# Notebook: a two-helix minibinder for an HTH arsR-type domain

The target is an HTH arsR-type domain-containing protein from Hyphomicrobiales.

Target sequence: MAPIASEPGGVALASTRLIAGVGLAAEFLAVMGNEKRLVIMTYLVDHELSVGTIAKMVSLSQSALSQHLAKLRAVGLVQTRRERQTIYYSCSCAAVSDLLNVLRSIYGERPRGKADGNAASPTEHRVRLECEKNK

Starting binder: SSRRELLRFLYYAALELFRRALERYRRRRRRGGDDDDDDDDDDDISKIAFAAALVRRLAAYLSS

Modelled complex:
């Protein structure tokens, strides 16, 4: 497995490649921009859970949950493992974890009606996009 | 080196989501008047608001 970025001195890795990937990342953000899917992913980055357990945790019917899981699977954000007659879902994508941390900072602390965000400054932050499907 | 690359990447991705969602919203209003009303997955307005908030917060992180 190779890291995607950070070749010192290489200008080609920074500007052109970042801009070329923005459209795919916009699709990623569009999929993640749903309240139910965000909650599902907060569980799946830390736990491997069956469909029945997820449905109870997010208060969805299994058919409604299956539609959300299908959208997440189509973009590769979740993996499955079958054990006998049970299917388990999980997420090991570091980019999802990092996005969730940013969103928690943006949405989880402050009331919606205020627009003063002079709080902490971001520190240096590294993220690897690693979606381990099979090695 | 990679300290700002993720945030900058997400910033541009959120801008692109915002541009696409706004263009789709304006196209729907121009094309058929104001009749279109389907809450399939998300509302166009909800995607626009999500992208705008994300752009605003990422810009703040990048500027500090």
């Amino acid at each position: 497995m190779a890291p995607i970025a950070s070749e010192p001195g290489g200008v080609a890795l920074a500007s052109t490649r970042l801009i070329a990937g923005v459209g795919l990342a916009a699709e990623f953000l569009a999929v993640m921009g749903n309240e139910k899917r965000l909650v599902i992913m907060t569980y799946l980055v830390d736990h491997e859970l069956s469909v029945g357990t997820i449905a109870k945790m997010v208060s969805l019917s299994q058919s409604a949950l299956s539609q959300h899981l299908a959208k997440l699977r189509a973009v590769g954000l979740v993996q499955t493992r079958r054990e006998r007659q049970t299917i388990y879902y999980s997420c090991s994508c570091a980019a999802v974890s990092d996005l969730l941390n940013v969103l928690r900072s943006i949405y989880g602390e402050r009331p919606r009606g205020k627009a003063d965000g002079n709080a902490a400054s971001p520190t240096e932050h590294r993220v690897r996009l690693e979606c381990e499907k099979n090695k | 080196s990679s300290r700002r690359e993720l945030l900058r990447f997400l910033y541009y991705a959120a801008l692109e989501l915002f541009r696409r969602a706004l263009e789709r919203y304006r196209r729907r209003r121009r094309r058929g008047g104001d009749d279109d009303d389907d809450d399939d997955d998300d509302d166009d307005i909800s995607k626009i608001a999500f992208a705008a908030a994300l752009v605003r917060r990422l810009a703040a992180y990048l500027s500090s």

Every structure and every outcome below is computed, with the modelled interface as the basis for ranking; nothing here has been measured.

## First looks at both helices

Step 1 makes two changes to the starting design, which serves as the first parent: L10Q on the binder's first helix and Y61R on its second. The model does not settle on one way of docking this parent, so neither Leu10 nor Tyr61 can be assigned a target contact. The pair ranks worse, and the parent stays. The new version has no settled pose either. Both changes swap a largely hydrophobic side chain for a polar or charged one, which may leave less to bury against the target.

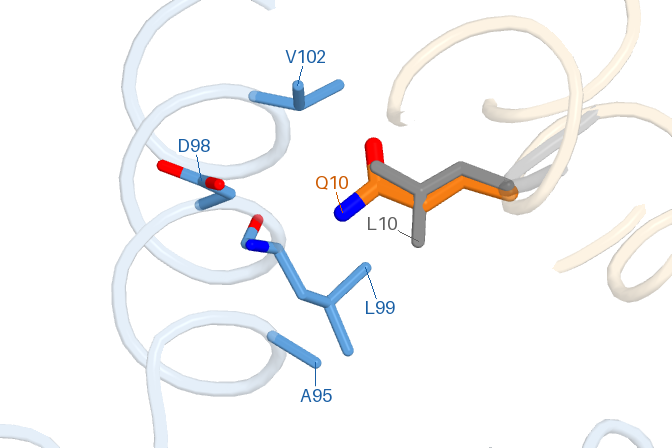
L10Q, with the old side chain in gray, the new one in orange and the target's Ala95, Asp98, Leu99 and Val102 in blue; the old binder is laid onto the new pose. Each close-up shows one of several predicted models, with close polar atoms joined by dashes; the text goes by what most predictions agree on, which may be fewer bonds.

Step 2 returns to the same parent and tries A53M and R57K, both on the second helix. Again the old residues have no dependable contacts to report. The two changes together are predicted to be harmless, leaving the ranking about where it was, and they are not kept. Docking remains unsettled, so the contacts cannot explain the result. R57K does at least preserve the positive charge.

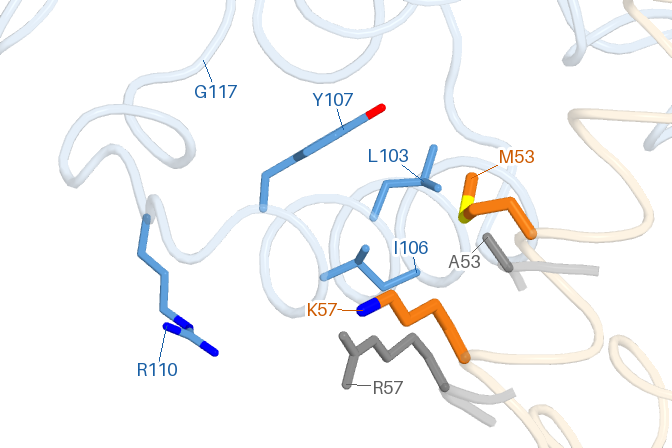
R57K and A53M, drawn with the target's Leu103, Ile106, Tyr107, Arg110 and Gly117.

Step 3 changes three second-helix residues at once: S46A, K47D and V55A. None has a contact that can be trusted in the parent. This version ranks better and becomes the new parent. It also has a pose that can be read: Asp47 lightly touches the target's Ala30, while Ala46 and Ala55 hold no steady contact. So little contact at the changed positions does not explain the gain, and the three changes share the credit.

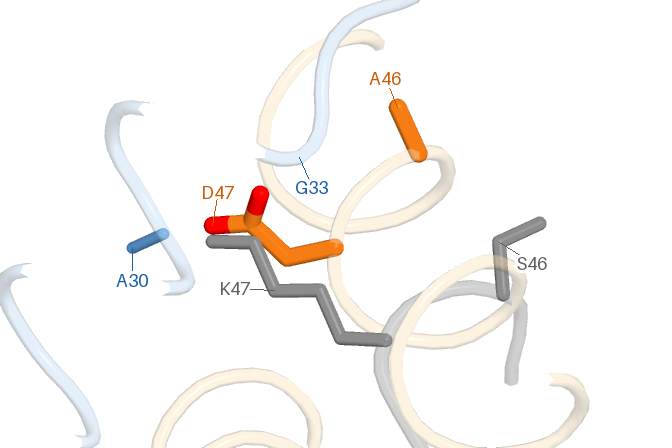
K47D and S46A, drawn with the target's Ala30 and Gly33.

## The second helix along Leu29, Ile106 and Tyr107

Step 4 pairs A53R with L58Y. In the new parent, the binder's Ala53 lightly touches the target's Tyr107, and Leu58 packs against Ile106. Predicted binding is much weaker, so the parent stands. Neither new residue has a reliable contact, because the docked arrangement is lost. Both side chains are larger and more polar than the ones they replace, and may fit poorly here.

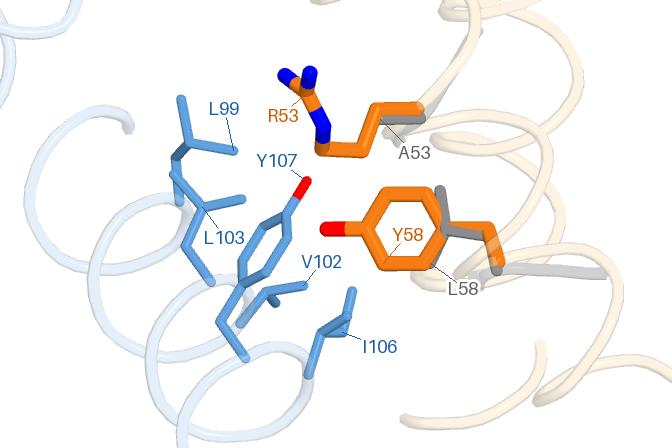
L58Y and A53R, laid onto the earlier design's pose, with the target's Leu99, Val102, Leu103, Ile106 and Tyr107.

Step 5 combines L54N, R57N and Y61I. The parent's Leu54 packs on the target's Leu29. Its Arg57 hydrogen-bonds to the backbone of Ile106 and lies against Ile106 and Tyr107, and Tyr61 also packs on Ile106. The trio ranks far worse and is dropped. No trustworthy contacts remain. A likely factor is the loss of a greasy side chain at 54 and a long, charged one at 57, though the three changes cannot be separated.

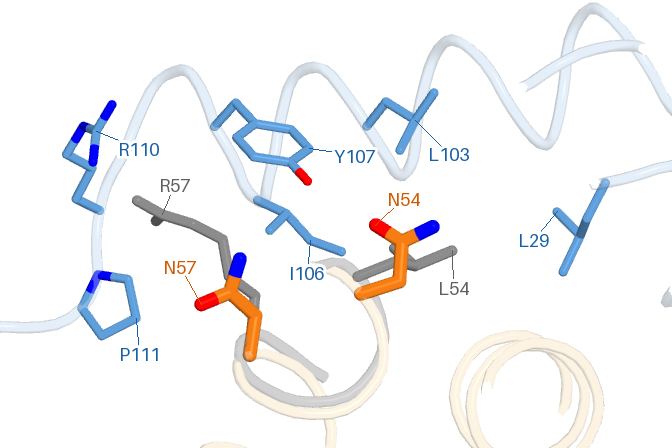
R57N and L54N, laid onto the earlier design's pose, with the target's Leu29, Leu103, Ile106, Tyr107, Arg110 and Pro111.

## Leucines on both helices

Step 6 tries L10G, L17I and L54Q. In the parent, Leu10 packs on the target's Val102, Leu17 on Ala26, Leu29 and Ala30, and Leu54 on Leu29. The combination is expected to hurt badly, and the parent is retained. The model no longer finds a dependable docking. Glycine removes the whole side chain at 10 and glutamine brings polarity to 54, so lost hydrophobic contact is a reasonable inference.

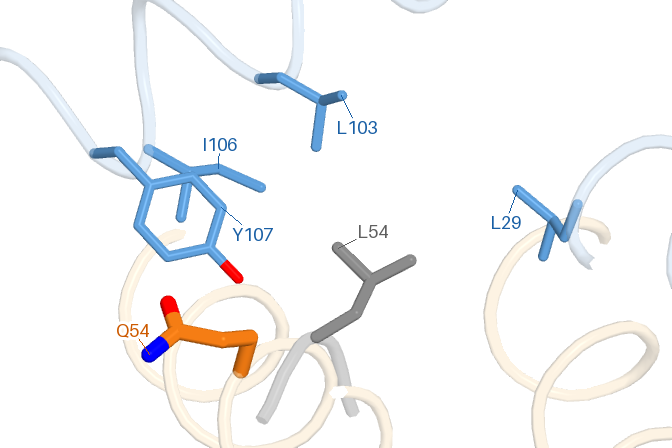
L54Q, laid onto the earlier design's pose, with the target's Leu29, Leu103, Ile106 and Tyr107.

Step 7 tests L7H, L54M and R57I. The parent's Leu7 packs on the target's Val102, Leu54 sits against Leu29, and Arg57 has its hydrogen bond to the Ile106 backbone as well as packing on Ile106 and Tyr107. This version is expected to be a much weaker binder and goes no further. Its pose is unsettled. Isoleucine cannot replace arginine's charge or its side-chain hydrogen bond, which may matter, but histidine and methionine arrive at the same time.

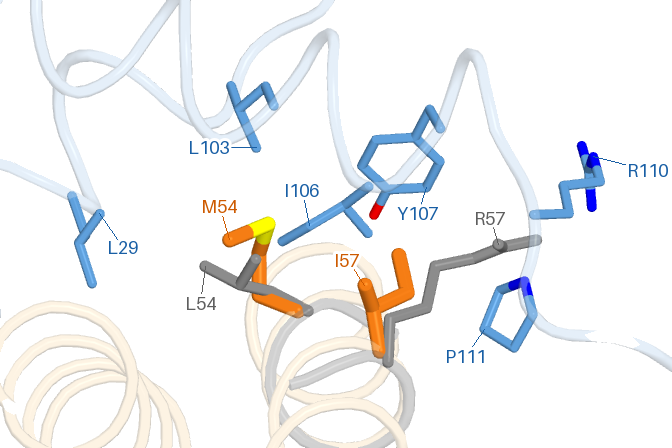
R57I and L54M, laid onto the earlier design's pose, with the target's Leu29, Leu103, Ile106, Tyr107, Arg110 and Pro111.

Step 8 makes E16G on the first helix and L54W on the second. Glu16 packs on the target's Val22 and Ala26 in the parent, and Leu54 on Leu29. The pair is predicted to be strongly harmful, and the parent carries on unchanged. Neither new residue has a contact to rely on. Tryptophan is hydrophobic but much bulkier than leucine, so size may be a problem at 54; the loss of Glu16's side chain may contribute too.

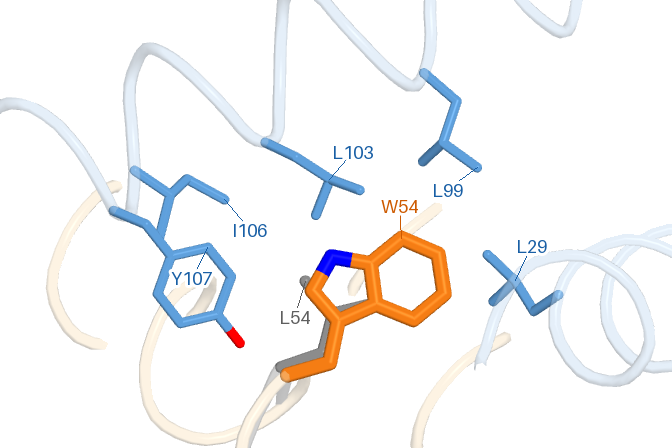
L54W, laid onto the earlier design's pose, with the target's Leu29, Leu99, Leu103, Ile106 and Tyr107.

## The first helix beside Val22, Ala25 and Ala26

Step 9 pairs F9M with F50D. In the parent, the binder's Phe9 packs on the target's Gly21, Val22 and Ala25, while Phe50, on the second helix, packs on Leu29 and Gly33. The result ranks far worse, and neither change is kept. The docking can no longer be read with confidence. F50D puts a negative charge where a large aromatic ring met Leu29, a plausible source of harm; the part played by F9M is unclear.

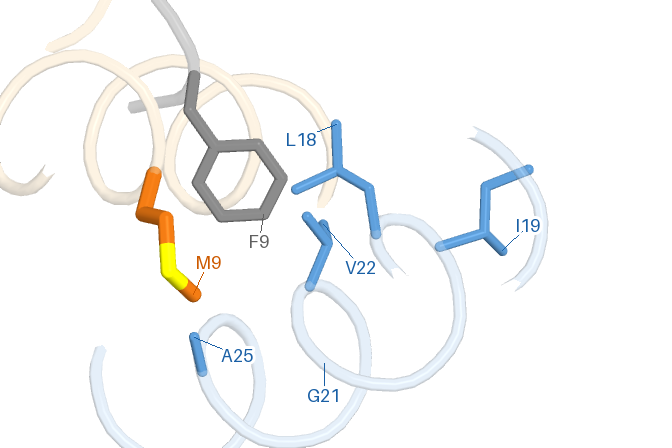
F9M, drawn with the target's Leu18, Ile19, Gly21, Val22 and Ala25.

Step 10 brings A13V, R20K and D43N. Ala13 packs on the target's Ala25. Arg20 packs on Gly23 and forms a salt bridge with the target's Glu27, whereas Asp43 has no steady contact. Predicted binding is again much weaker, and the parent remains. No reliable interface survives. Valine adds bulk beside Ala25, which may not be welcome. R20K keeps the positive charge, so charge alone does not explain the drop.

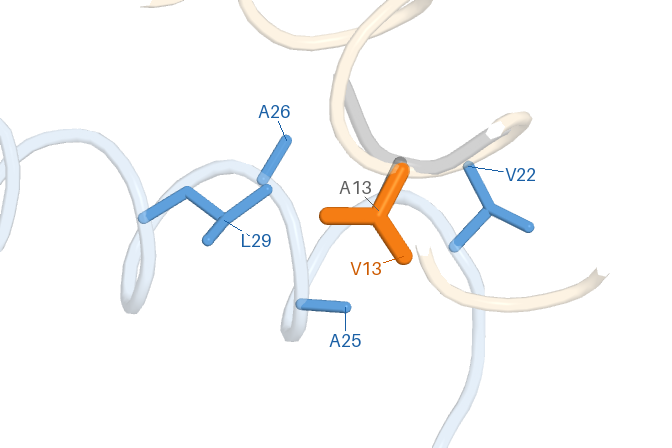
A13V, laid onto the earlier design's pose, with the target's Val22, Ala25, Ala26 and Leu29.

Step 11 makes F9A and L17E. The parent's Phe9 touches the target's Gly21, Val22 and Ala25, and Leu17 packs on Ala26, Leu29 and Ala30. The pair is expected to hurt badly and is set aside. The pose is lost. A negative charge at 17, facing those hydrophobic target residues, is a likely contributor, but this step cannot separate it from F9A.

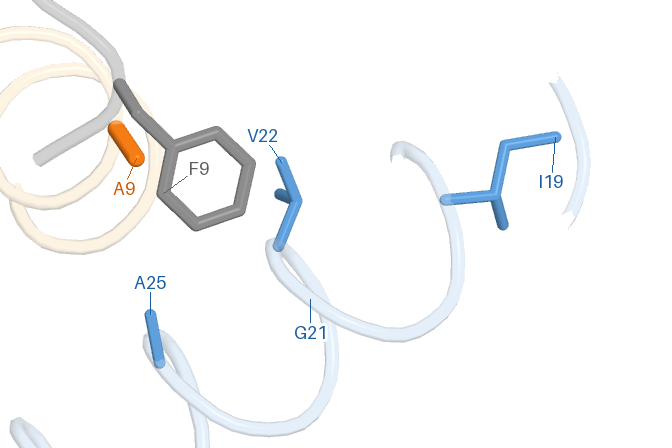
F9A, drawn with the target's Ile19, Gly21, Val22 and Ala25.

Step 12 tries Y12F, L17V and Y61F. Tyr12 makes only slight contact with the target's Val22, Leu17 packs on Ala26, Leu29 and Ala30, and Tyr61 packs on Ile106. This version ranks worse, though not drastically so, and the parent stays. Its docking is not settled. All three changes keep a hydrophobic character, so polarity is not the obvious culprit; valine's smaller size at 17 or the hydroxyls lost at 12 and 61 may matter.

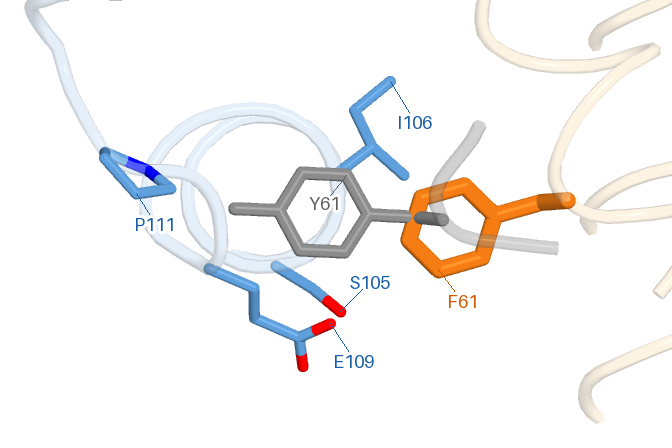
Y61F, drawn with the target's Ser105, Ile106, Glu109 and Pro111.

Step 13 makes L7F and E16D. The parent's Leu7 packs on the target's Val102, and Glu16 on Val22 and Ala26. The ranking is about the same, so the parent is not replaced. Here the pose holds: Phe7 keeps Val102 and adds Ser105 and Ile106, while Asp16 still packs on Val22 and Ala26. Each change keeps the general chemistry of its position, which probably explains the tolerance. The extra contacts from Phe7 bring no visible gain.

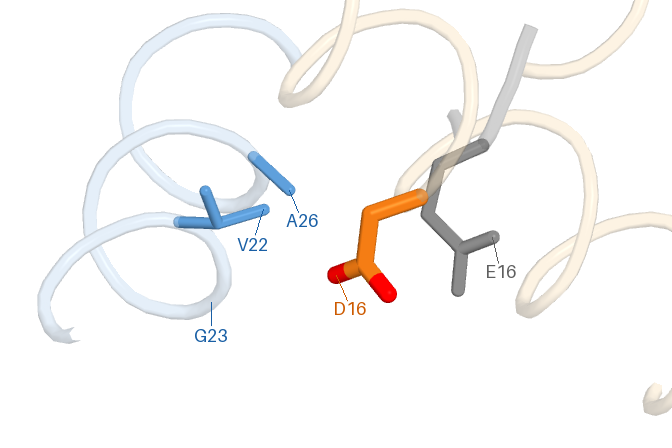
E16D, drawn with the target's Val22, Gly23 and Ala26.

Step 14 combines F9A with A13G. Phe9 packs on the target's Gly21, Val22 and Ala25, and Ala13 on Ala25. Together the changes are predicted to be helpful, and this version becomes the parent. The pose shifts: Ala9 now packs on Ile19, Gly13 lightly touches Val22, Ala25, Ala26 and Leu29, and Arg20 gives up its packing on Gly23. Less bulk at 9 and 13 may permit the shift, though the pair cannot be split.

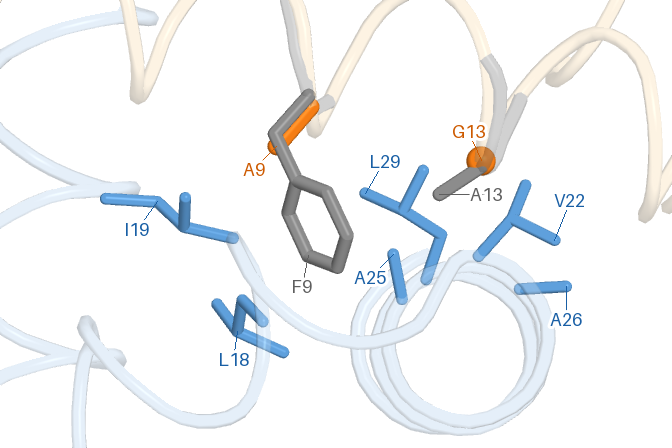
F9A and A13G, with the old binder laid onto the new pose and the target's Leu18, Ile19, Val22, Ala25, Ala26 and Leu29.

## The binder's first residue and position 10

Step 15 makes S1P and L10F. Ser1, in the loop before the first helix, has no steady contact, while Leu10 packs on the target's Leu99 and Val102. The new version is expected to be a stronger binder and takes over as the parent. The pose moves again. Pro1 packs on Ile19, and Phe10 reaches Leu18, Phe28, Asp98, Leu99 and Val102. The binder's Arg20 also gains a salt bridge with Glu27. Phenylalanine's larger hydrophobic surface probably helps, with proline's share unknown.

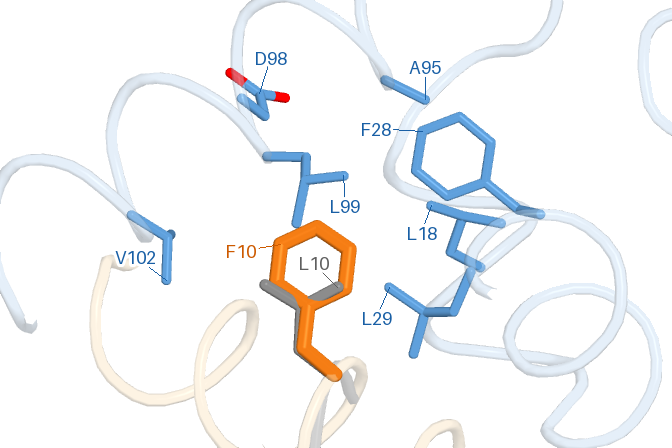
L10F, with the old binder laid onto the new pose and the target's Leu18, Phe28, Leu29, Ala95, Asp98, Leu99 and Val102.

## Glu16 and Ala53

Step 16 tries E16R and A53Y. In the parent, Glu16 packs on the target's Val22 and Ala26, and Ala53 makes slight contact with Tyr107. The pair ranks far worse, and the parent is kept. No dependable contacts remain. E16R reverses the charge and A53Y adds considerable bulk; either could be responsible.

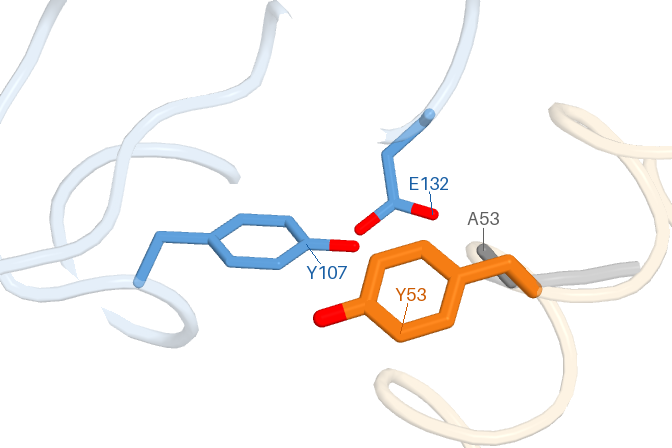
A53Y, laid onto the earlier design's pose, with the target's Tyr107 and Glu132.

## The whole complex

The best design overall is the parent from step 15, which ranks far better than the starting binder and has a confident predicted interface.

Final binder: PSRRELLRAFYYGALELFRRALERYRRRRRRGGDDDDDDDDDDDIADIAFAAALARRLAAYLSS

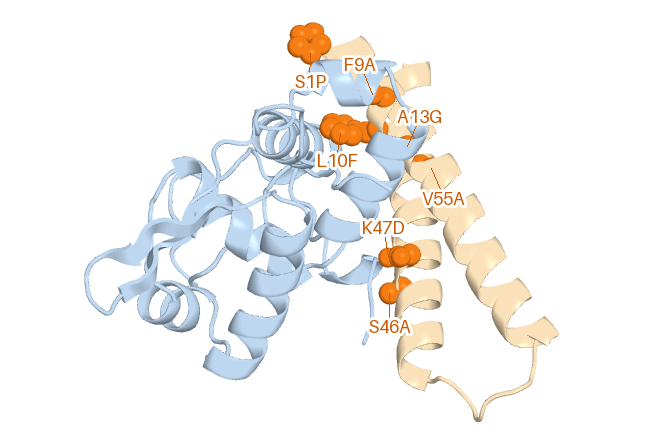
The whole final complex, with the target in pale blue, the binder in pale orange and the side chains that differ from the start as orange spheres.

## What this target wants from a binder

The predictions favor a mostly hydrophobic interface with a few well-placed charges. On the first helix, position 10 suits a large hydrophobic side chain: phenylalanine, introduced alongside S1P, spans Leu18, Phe28, Leu99 and Val102. Leucine at 17 packs on Ala26, Leu29 and Ala30, and every version that replaces it ranks lower, always with other changes present. Position 7 accepts leucine or phenylalanine. Small residues at 9 and 13 do well as a pair.

On the second helix, Phe50 and Leu54 cover Leu29, while Leu58 and Tyr61 pack on Ile106. Leucine is the safest choice at 54, since asparagine, glutamine, methionine and tryptophan all appear in much weaker versions, though never alone.

Charge matters in specific places. Arg57 hydrogen-bonds to the backbone of Ile106, Arg20 pairs with Glu27, and in the final model Asp47 pairs with the target's Lys133. Position 16 tolerates glutamate or aspartate.

The predictions advise against polar or charged replacements at the leucine and phenylalanine contacts on Val102 and Leu29, and against bulk at position 53 near Tyr107. Most of these lessons come from combined changes, so they are best held as leanings, to be tested one residue at a time.